# Reshaping a nanobody against a Lentibacillus DUF5082 protein

Our target is a DUF5082 domain-containing protein from Lentibacillus, possibly just one domain of it. The site is helical, with hydrophobic side chains set among charged ones, many of them acidic.

Here is the target: MEMLYVIDDQISTLQSSIYSTNQQLIQKRDDLERLKTLFGQLEDYQEEFKVNQKYCCDPELSVHTWNGQLATQFHLFRIEEIQTSYQSISEYQLDGMIMQIADKIAEIKATIGDLQSDYAAKNANLSDLKAQRREEMAK

And here is our starting binder, a 114-residue nanobody: QVQLVESGGGLVQAEGSLRLSCLVSGDVFDDFFAGWYRQAPGKQREFVARINFDDSTYYADSVRGRFTISKDNSKKTLYLQMGSLQPEDTAVYYCRLASPNGYWGQGTQVTVSS

Computed backbone of the complex, before any changes:
Amino acid sequence: MEMLYVIDDQISTLQSSIYSTNQQLIQKRDDLERLKTLFGQLEDYQEEFKVNQKYCCDPELSVHTWNGQLATQFHLFRIEEIQTSYQSISEYQLDGMIMQIADKIAEIKATIGDLQSDYAAKNANLSDLKAQRREEMAK
Amino acid sequence: QVQLVESGGGLVQAEGSLRLSCLVSGDVFDDFFAGWYRQAPGKQREFVARINFDDSTYYADSVRGRFTISKDNSKKTLYLQMGSLQPEDTAVYYCRLASPNGYWGQGTQVTVSS
Repeated sequence: MEMLYVIDDQISTLQSSIYSTNQQLIQKRDDLERLKTLFGQLEDYQEEFKVNQKYCCDPELSVHTWNGQLATQFHLFRIEEIQTSYQSISEYQLDGMIMQIADKIAEIKATIGDLQSDYAAKNANLSDLKAQRREEMAK
Repeated sequence: QVQLVESGGGLVQAEGSLRLSCLVSGDVFDDFFAGWYRQAPGKQREFVARINFDDSTYYADSVRGRFTISKDNSKKTLYLQMGSLQPEDTAVYYCRLASPNGYWGQGTQVTVSS
């Protein structure tokens, strides 16, 4: 078989592989942006959660609808219990979720780096094959 | 492999200052996400401070205004500047790097005496 047919088959296969690698890069970059958006939303929620904790459970802010002193004492006791639980959820659960998303972002960045290296290597191989084809055509 | 080594802990008087360092060894991106956690005896490990991928910072309410997190990408080092230290700040302080495996340091003891 002629060497040109072999070289052209290798070029075609490599071009398909380069296209596939580029499609994976596009997908992973999109995944990264989605995770960064989620990270920002969790940070906004964490900050709003702290603000709502203060608003909901501050005795000065929470007593506007109730003016009975004995009922107010009972409700304030309950508010202190709720405030303690609410702050605990914010500090522990949200910090954990934010760190998990940060770990996933780090993973996707590493994957993108590997794909970029693979893409560069494949394009270098394609250049070599095209040079081999030019040499074969000159014979 | 990534390894984290904390240093700078020790004994300090109340209202004193310490600077903790966390050296990151291994292959890590310049825009790493990292933070400090602490654990007092008999308590759960708690969040202290973090520095995000864009260099923005976030602090636990108990340390806001007293502690400052920073990093030096050229030295691959995370810092925690601690000021106005109180006995309640006594704990083992850990650095953590965001990664697929979630790397932690071995910890450095900070003891604040009255």

Every structure and binding outcome we discuss is computed, and none comes from an assay. Numbering is sequential along each chain, rather than following an antibody scheme. Mutations are always in the binder, and we compare each mutant with the best design so far, the baseline.

## 1. F33->V

We begin in CDR1, where F33 rests against the target's F39, M99 and A102. With F33->V, predicted affinity increases, and this becomes our baseline.

Valine keeps those partners, while the binder's R50 gains contact with M99 and its P100 with the target's A106, though some packing elsewhere is lost. Perhaps a smaller hydrophobic side chain lets the surfaces settle together better.

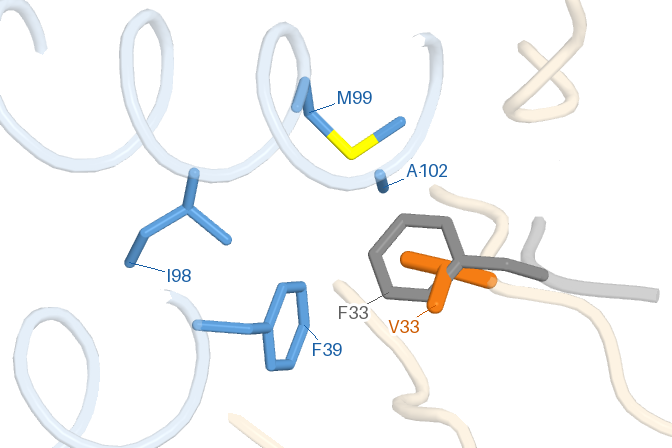
F33->V beside the target's F39, I98, M99 and A102, with the old side chain gray, the new one orange and target residues blue. The close-ups each come from a single predicted structure, whose polar contacts are dashed; the text counts only contacts that most of the models share.

## 2. F29->A

Also in CDR1, F29 lies against the target's A106, K109 and A110. The alanine mutant is predicted to associate about as readily as the baseline, which we keep.

Alanine makes no lasting contact, so the ring apparently contributes little overall. Touching the target need not mean helping.

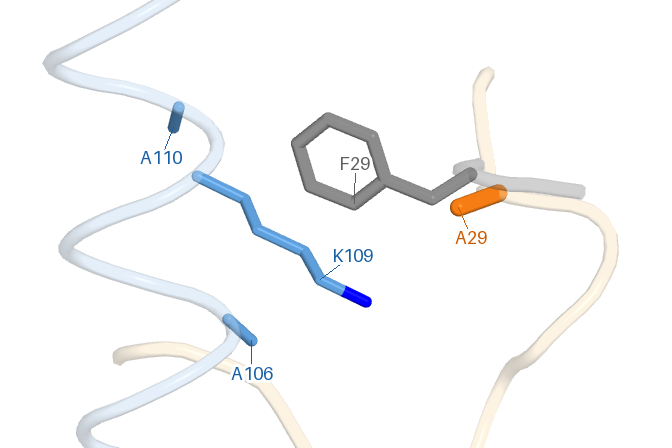
F29->A with the target's A106, K109 and A110.

## 3. R96->Q

In CDR3, R96 lies along the target's M99 and forms a salt bridge with D103. R96->Q leaves the binder's predicted hold looser.

Glutamine still meets M99, but it is neutral, and the lost salt bridge is the likely cost. New contact between the binder's E46 and the target's Y92 apparently cannot compensate.

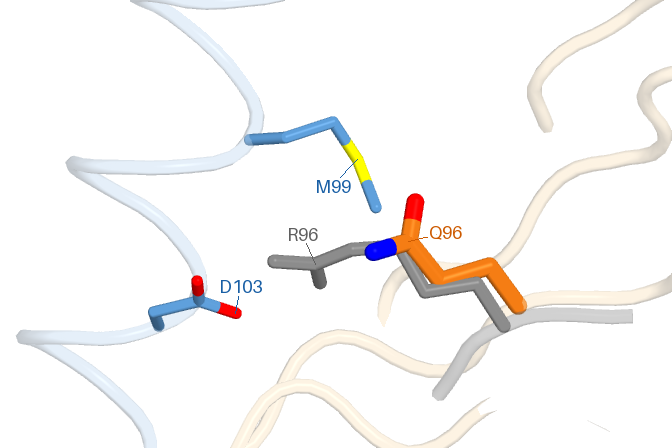
R96->Q with the target's M99 and D103.

## 4. V33->Y/S56->Y/Y58->L

V33 sits on the target's F39, M99 and A102. In CDR2, S56 grazes the target's E43, while Y58 contacts Q46 and K50 and hydrogen-bonds to S90. With these mutations, affinity is expected to fall sharply.

Y33 loses M99, Y56 only brushes the target, and L58 trades the tyrosine's partners for E47. The binder's R50 also leaves the target's I98 and M99. Disrupted packing seems likely, but we cannot single out one mutation.

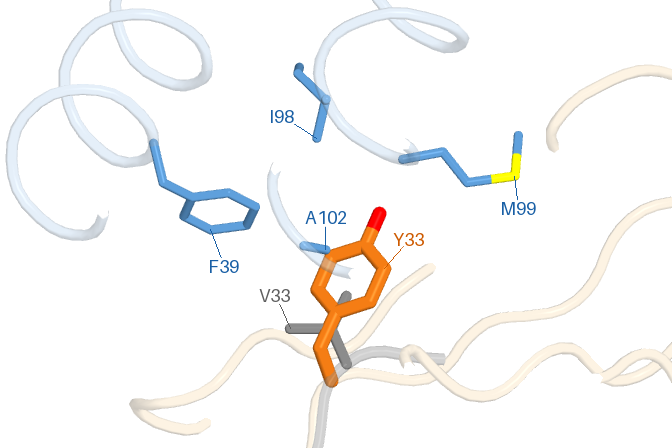
V33->Y with the target's F39, I98, M99 and A102.

## 5. R96->L

Back to R96, with its packing on the target's M99 and its salt bridge to D103. The leucine mutant is predicted to associate far less readily than the baseline.

Leucine preserves the methionine contact but offers the aspartate nothing. Hydrophobic packing alone seems insufficient here.

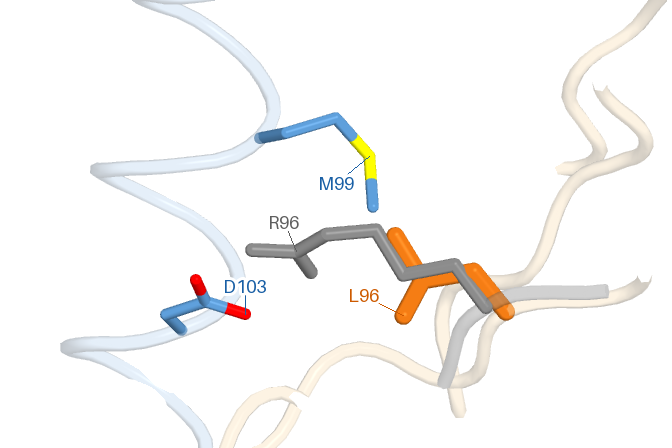
R96->L with the target's M99 and D103.

## 6. R50->S/R96->K/P100->L

R50, in CDR2, forms a salt bridge with the target's D95, hydrogen-bonds to Q46 and rests on I98 and M99. R96 pairs with the target's D103, and P100 in CDR3 touches A106 and E107. These mutations leave the modelled hold much looser.

No reliable pose emerges, so we have no new contacts to read. Serine lacks arginine's reach and charge, but any of the changes could contribute.

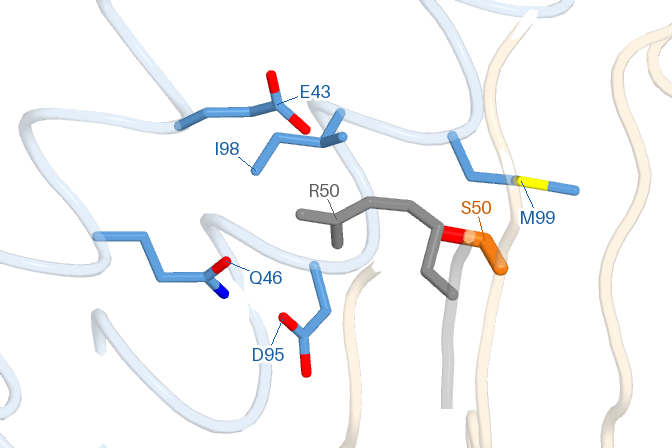
R50->S with the target's E43, Q46, D95, I98 and M99.

## 7. F29->S/N52->S/D55->G

F29 touches the target's A106, K109 and A110. In CDR2, N52 meets the target's F39 and hydrogen-bonds to E43, while D55 has no consistent partner. With this combination, predicted affinity increases, and we carry all three mutations into the baseline.

S52 keeps the E43 bond; S29 and G55 make no lasting contacts. The binder's R50 gains a salt bridge to E43, and its framework residues R45 and F47 reach the target's Y92. Smaller side chains, and less negative charge near an acidic surface, may improve the fit, though the credit belongs to the group.

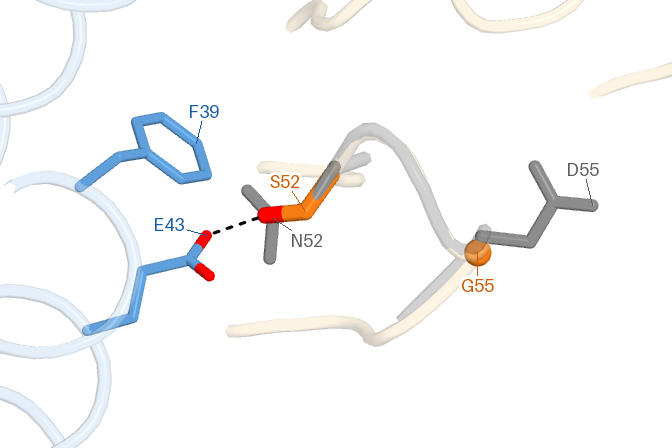
N52->S and D55->G with the target's F39 and E43.

## 8. Y58->D

In our new baseline, Y58 lies across the target's E43, Q46 and E47 and hydrogen-bonds to E43. The aspartate mutant is predicted to associate less readily.

D58 gains a salt bridge with the target's K50, but puts negative charge beside E47. That repulsion and the missing ring probably outweigh the gain.

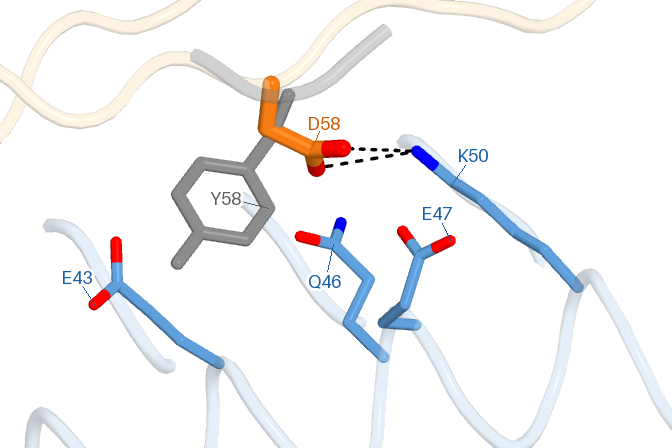
Y58->D with the target's E43, Q46, E47 and K50.

## 9. R50->P/Y58->P/S99->V

R50 now bridges the target's E43 and D95, Y58 covers E43, Q46 and E47, and the backbone of the binder's S99, in CDR3, hydrogen-bonds to the target's D103. The mutations leave the predicted hold far looser.

The model finds no convincing placement. Prolines remove the long side chains and may distort CDR2, though we cannot separate their effects from the valine's.

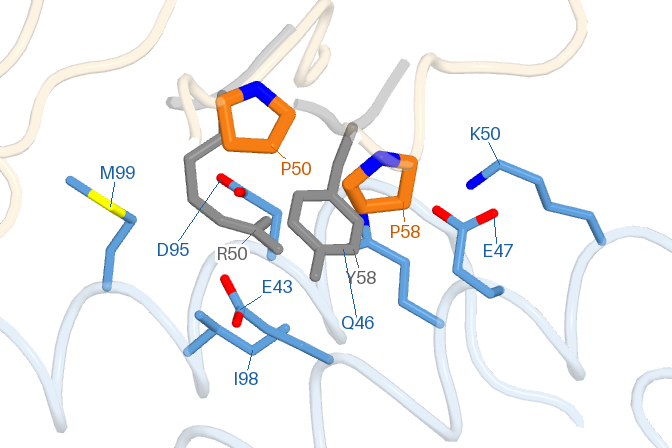
R50->P and Y58->P, laid onto the earlier design's pose, with the target's E43, Q46, E47, K50, D95, I98 and M99.

## 10. R96->N

Again we take R96, the partner of the target's M99 and D103. With asparagine here, affinity is expected to drop steeply.

N96 hardly reaches M99 and makes no salt bridge. Taken with glutamine and leucine, this suggests the position needs positive charge on a long side chain.

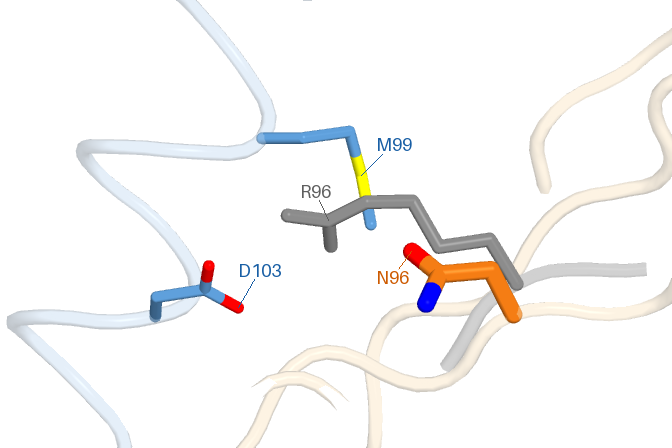
R96->N with the target's M99 and D103.

## 11. V33->A/S52->N/G55->D

Here we shrink V33, which contacts the target's F39, M99 and A102, and restore the original residues at S52, bonded to the target's E43, and G55, which has no regular partner. This mutant is predicted to associate less readily than the baseline.

A33 merely grazes A102. N52 touches F39 and bonds to E43, D55 stays unengaged, and the binder's Y58 loses E43. Alanine may underfill the hydrophobic patch, but the reversions could matter too.

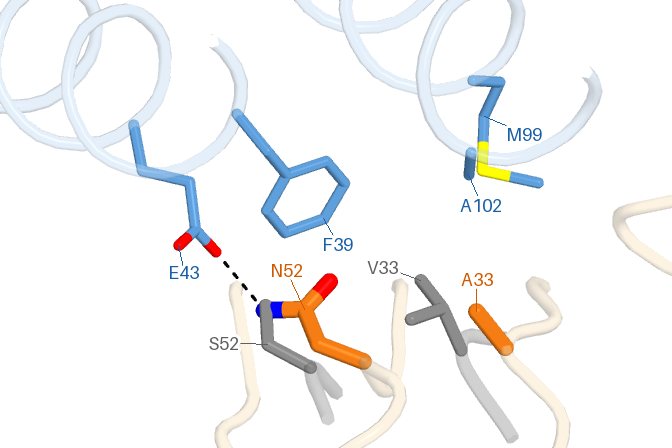
S52->N and V33->A with the target's F39, E43, M99 and A102.

## 12. V33->I/S52->N/Y58->F

V33 occupies that same hydrophobic patch, while S52 and Y58 both hydrogen-bond to the target's E43. These mutations leave the computed hold much looser.

I33 keeps valine's partners and N52 keeps the E43 bond. F58, lacking a hydroxyl, loses its bond and its contact with the target's Q46, and the binder's R45 and F47 leave Y92. Those losses may contribute, but such conservative changes do not readily explain so large a drop.

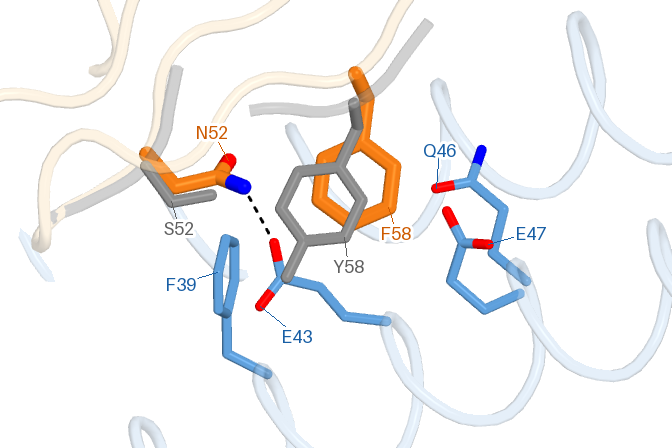
Y58->F and S52->N with the target's F39, E43, Q46 and E47.

## 13. D31->G/V33->P/F53->H

D31, in CDR1, forms a salt bridge with the target's K109. V33 and CDR2's F53 share the target's F39 and A102, with F53 also reaching I105. With this set, predicted affinity decreases greatly.

We get no trustworthy pose. Lost charge, a constrained backbone and a more polar ring are all plausible causes.

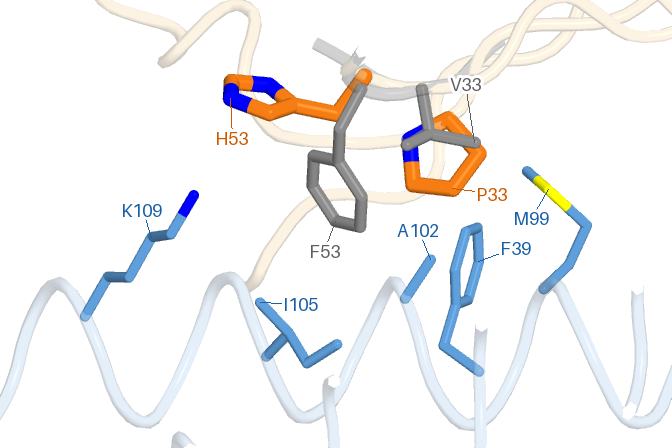
V33->P and F53->H, laid onto the earlier design's pose, with the target's F39, M99, A102, I105 and K109.

## 14. R50->N

Now we change R50 alone, which links the target's E43, Q46, D95, I98 and M99. The asparagine mutant is predicted to associate far less readily.

N50 manages only a hydrogen bond to D95. The binder's framework also loses packing on the target's Y92, and its Y58 no longer bonds to E43. Arginine probably suits this spot because its charged tip joins the acids while its stem covers hydrophobic surface.

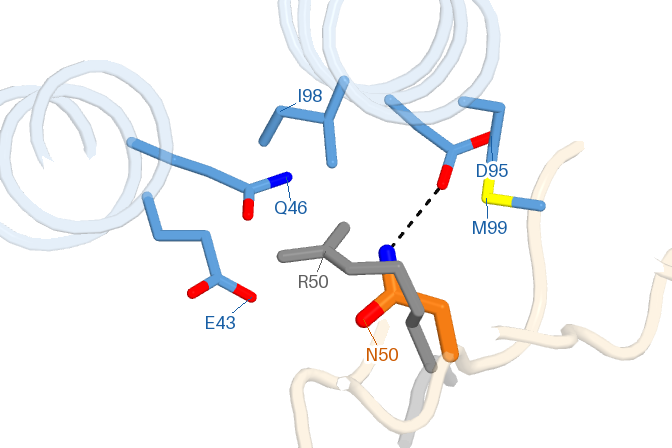
R50->N with the target's E43, Q46, D95, I98 and M99.

## 15. V33->A/S52->N/Y58->F

We return to V33, on the target's F39, M99 and A102, and to S52 and Y58, both bonded to its E43. This combination leaves the predicted hold far looser.

A33 has no lasting contact, N52 touches only F39, and F58 rests on E43 and E47 without a hydrogen bond. The binder's F53 also loses F39. Both hydrophobic packing and polar bonding seem to suffer, with no single cause isolated.

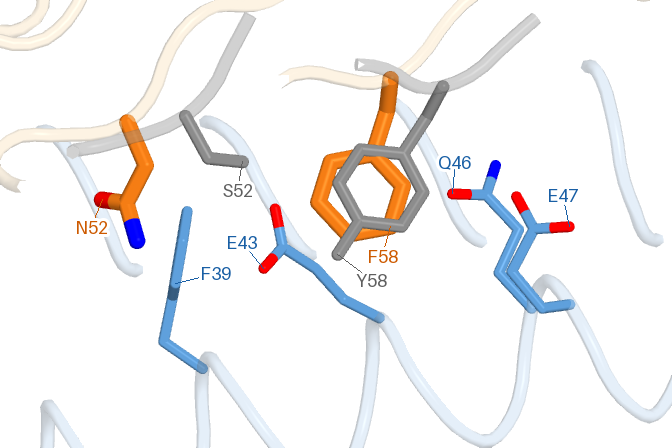
Y58->F and S52->N with the target's F39, E43, Q46 and E47.

## 16. V33->Y

This time V33 changes by itself, over the target's F39, M99 and A102. With tyrosine, affinity is expected to decrease sharply.

Y33 keeps F39 and A102 but loses M99. The binder's Y37 and W104 pick up that methionine, while Y37 gives up its hydrogen bond to the target's D95. A bulky ring probably shifts the interface, consistent with valine outperforming phenylalanine.

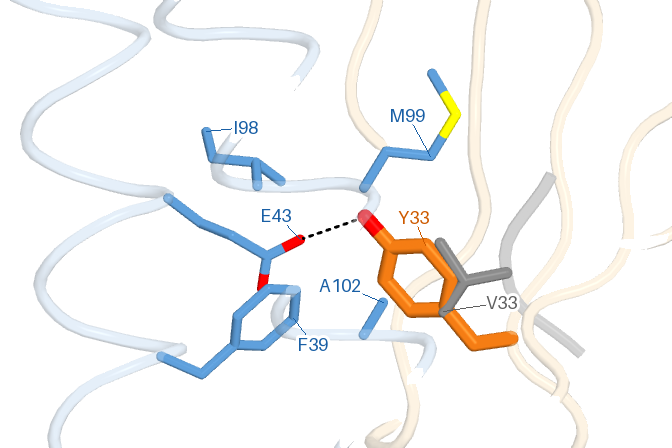
V33->Y with the target's F39, E43, I98, M99 and A102.

## 17. S52->N/Y58->I/N101->D

S52 and Y58 bond to the target's E43, with Y58 also covering Q46 and E47; N101, in CDR3, has no regular partner. This mutant is predicted to associate much less readily than the baseline.

N52 keeps its bond and adds the target's F39, but I58 reaches only Q46, and D101 stays unengaged. Reduced coverage at 58 is one plausible cause, and extra negative charge another.

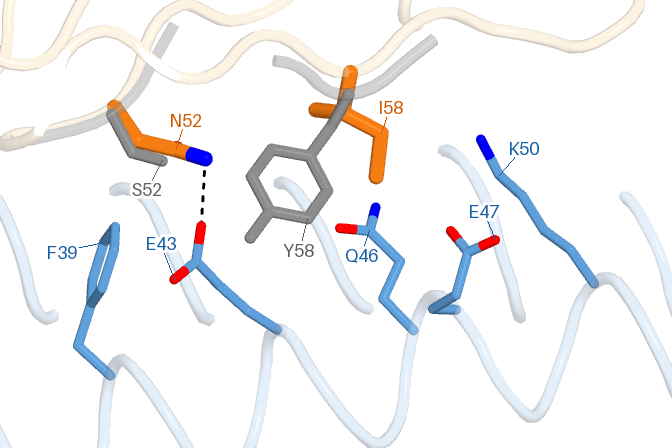
Y58->I and S52->N with the target's F39, E43, Q46, E47 and K50.

## 18. S52->L/Y58->S/R96->K

S52 and Y58 hydrogen-bond to the target's E43, and R96 pairs with its D103. These mutations leave the modelled hold far looser.

No dependable pose appears. Leucine cannot supply the side-chain bond, and serine cannot match tyrosine's reach. Lysine keeps the charge, but it is never tested alone, so whether it can replace arginine remains open.

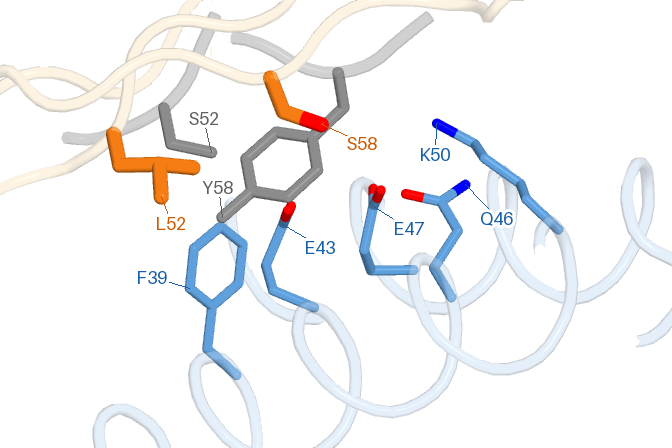
Y58->S and S52->L with the target's F39, E43, Q46, E47 and K50.

## What this target wants

Our best design is mutant 7, carrying F29->S/F33->V/N52->S/D55->G. It is predicted to bind far better than the start, with moderate confidence in the interface.

Here is its sequence: QVQLVESGGGLVQAEGSLRLSCLVSGDVSDDFVAGWYRQAPGKQREFVARISFDGSTYYADSVRGRFTISKDNSKKTLYLQMGSLQPEDTAVYYCRLASPNGYWGQGTQVTVSS

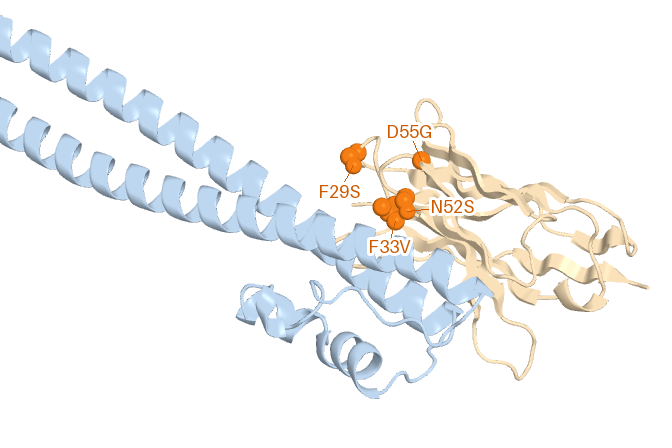
The whole final complex, with the target pale blue, the binder pale orange and side chains that differ from the start as orange spheres.

The predictions favor arginine at binder positions 50 and 96, pairing with the target's E43, D95 and D103 while packing on M99. They favor compact, hydrophobic valine at 33 over the target's F39, M99 and A102, and tyrosine at 58, offering both a ring and a hydroxyl to E43.

Serine at 52 and glycine at 55 are supported only in combination, and the ring at 29 appears dispensable. The binder's F53 on the hydrophobic patch, its D31 beside the target's K109, and its framework contacts with Y92 and D95 complete the core of the modelled interface, though none is tested alone.

The predictions argue against neutral replacements for either arginine, aromatic bulk at 33, and negative charge at 58 beside the target's E47.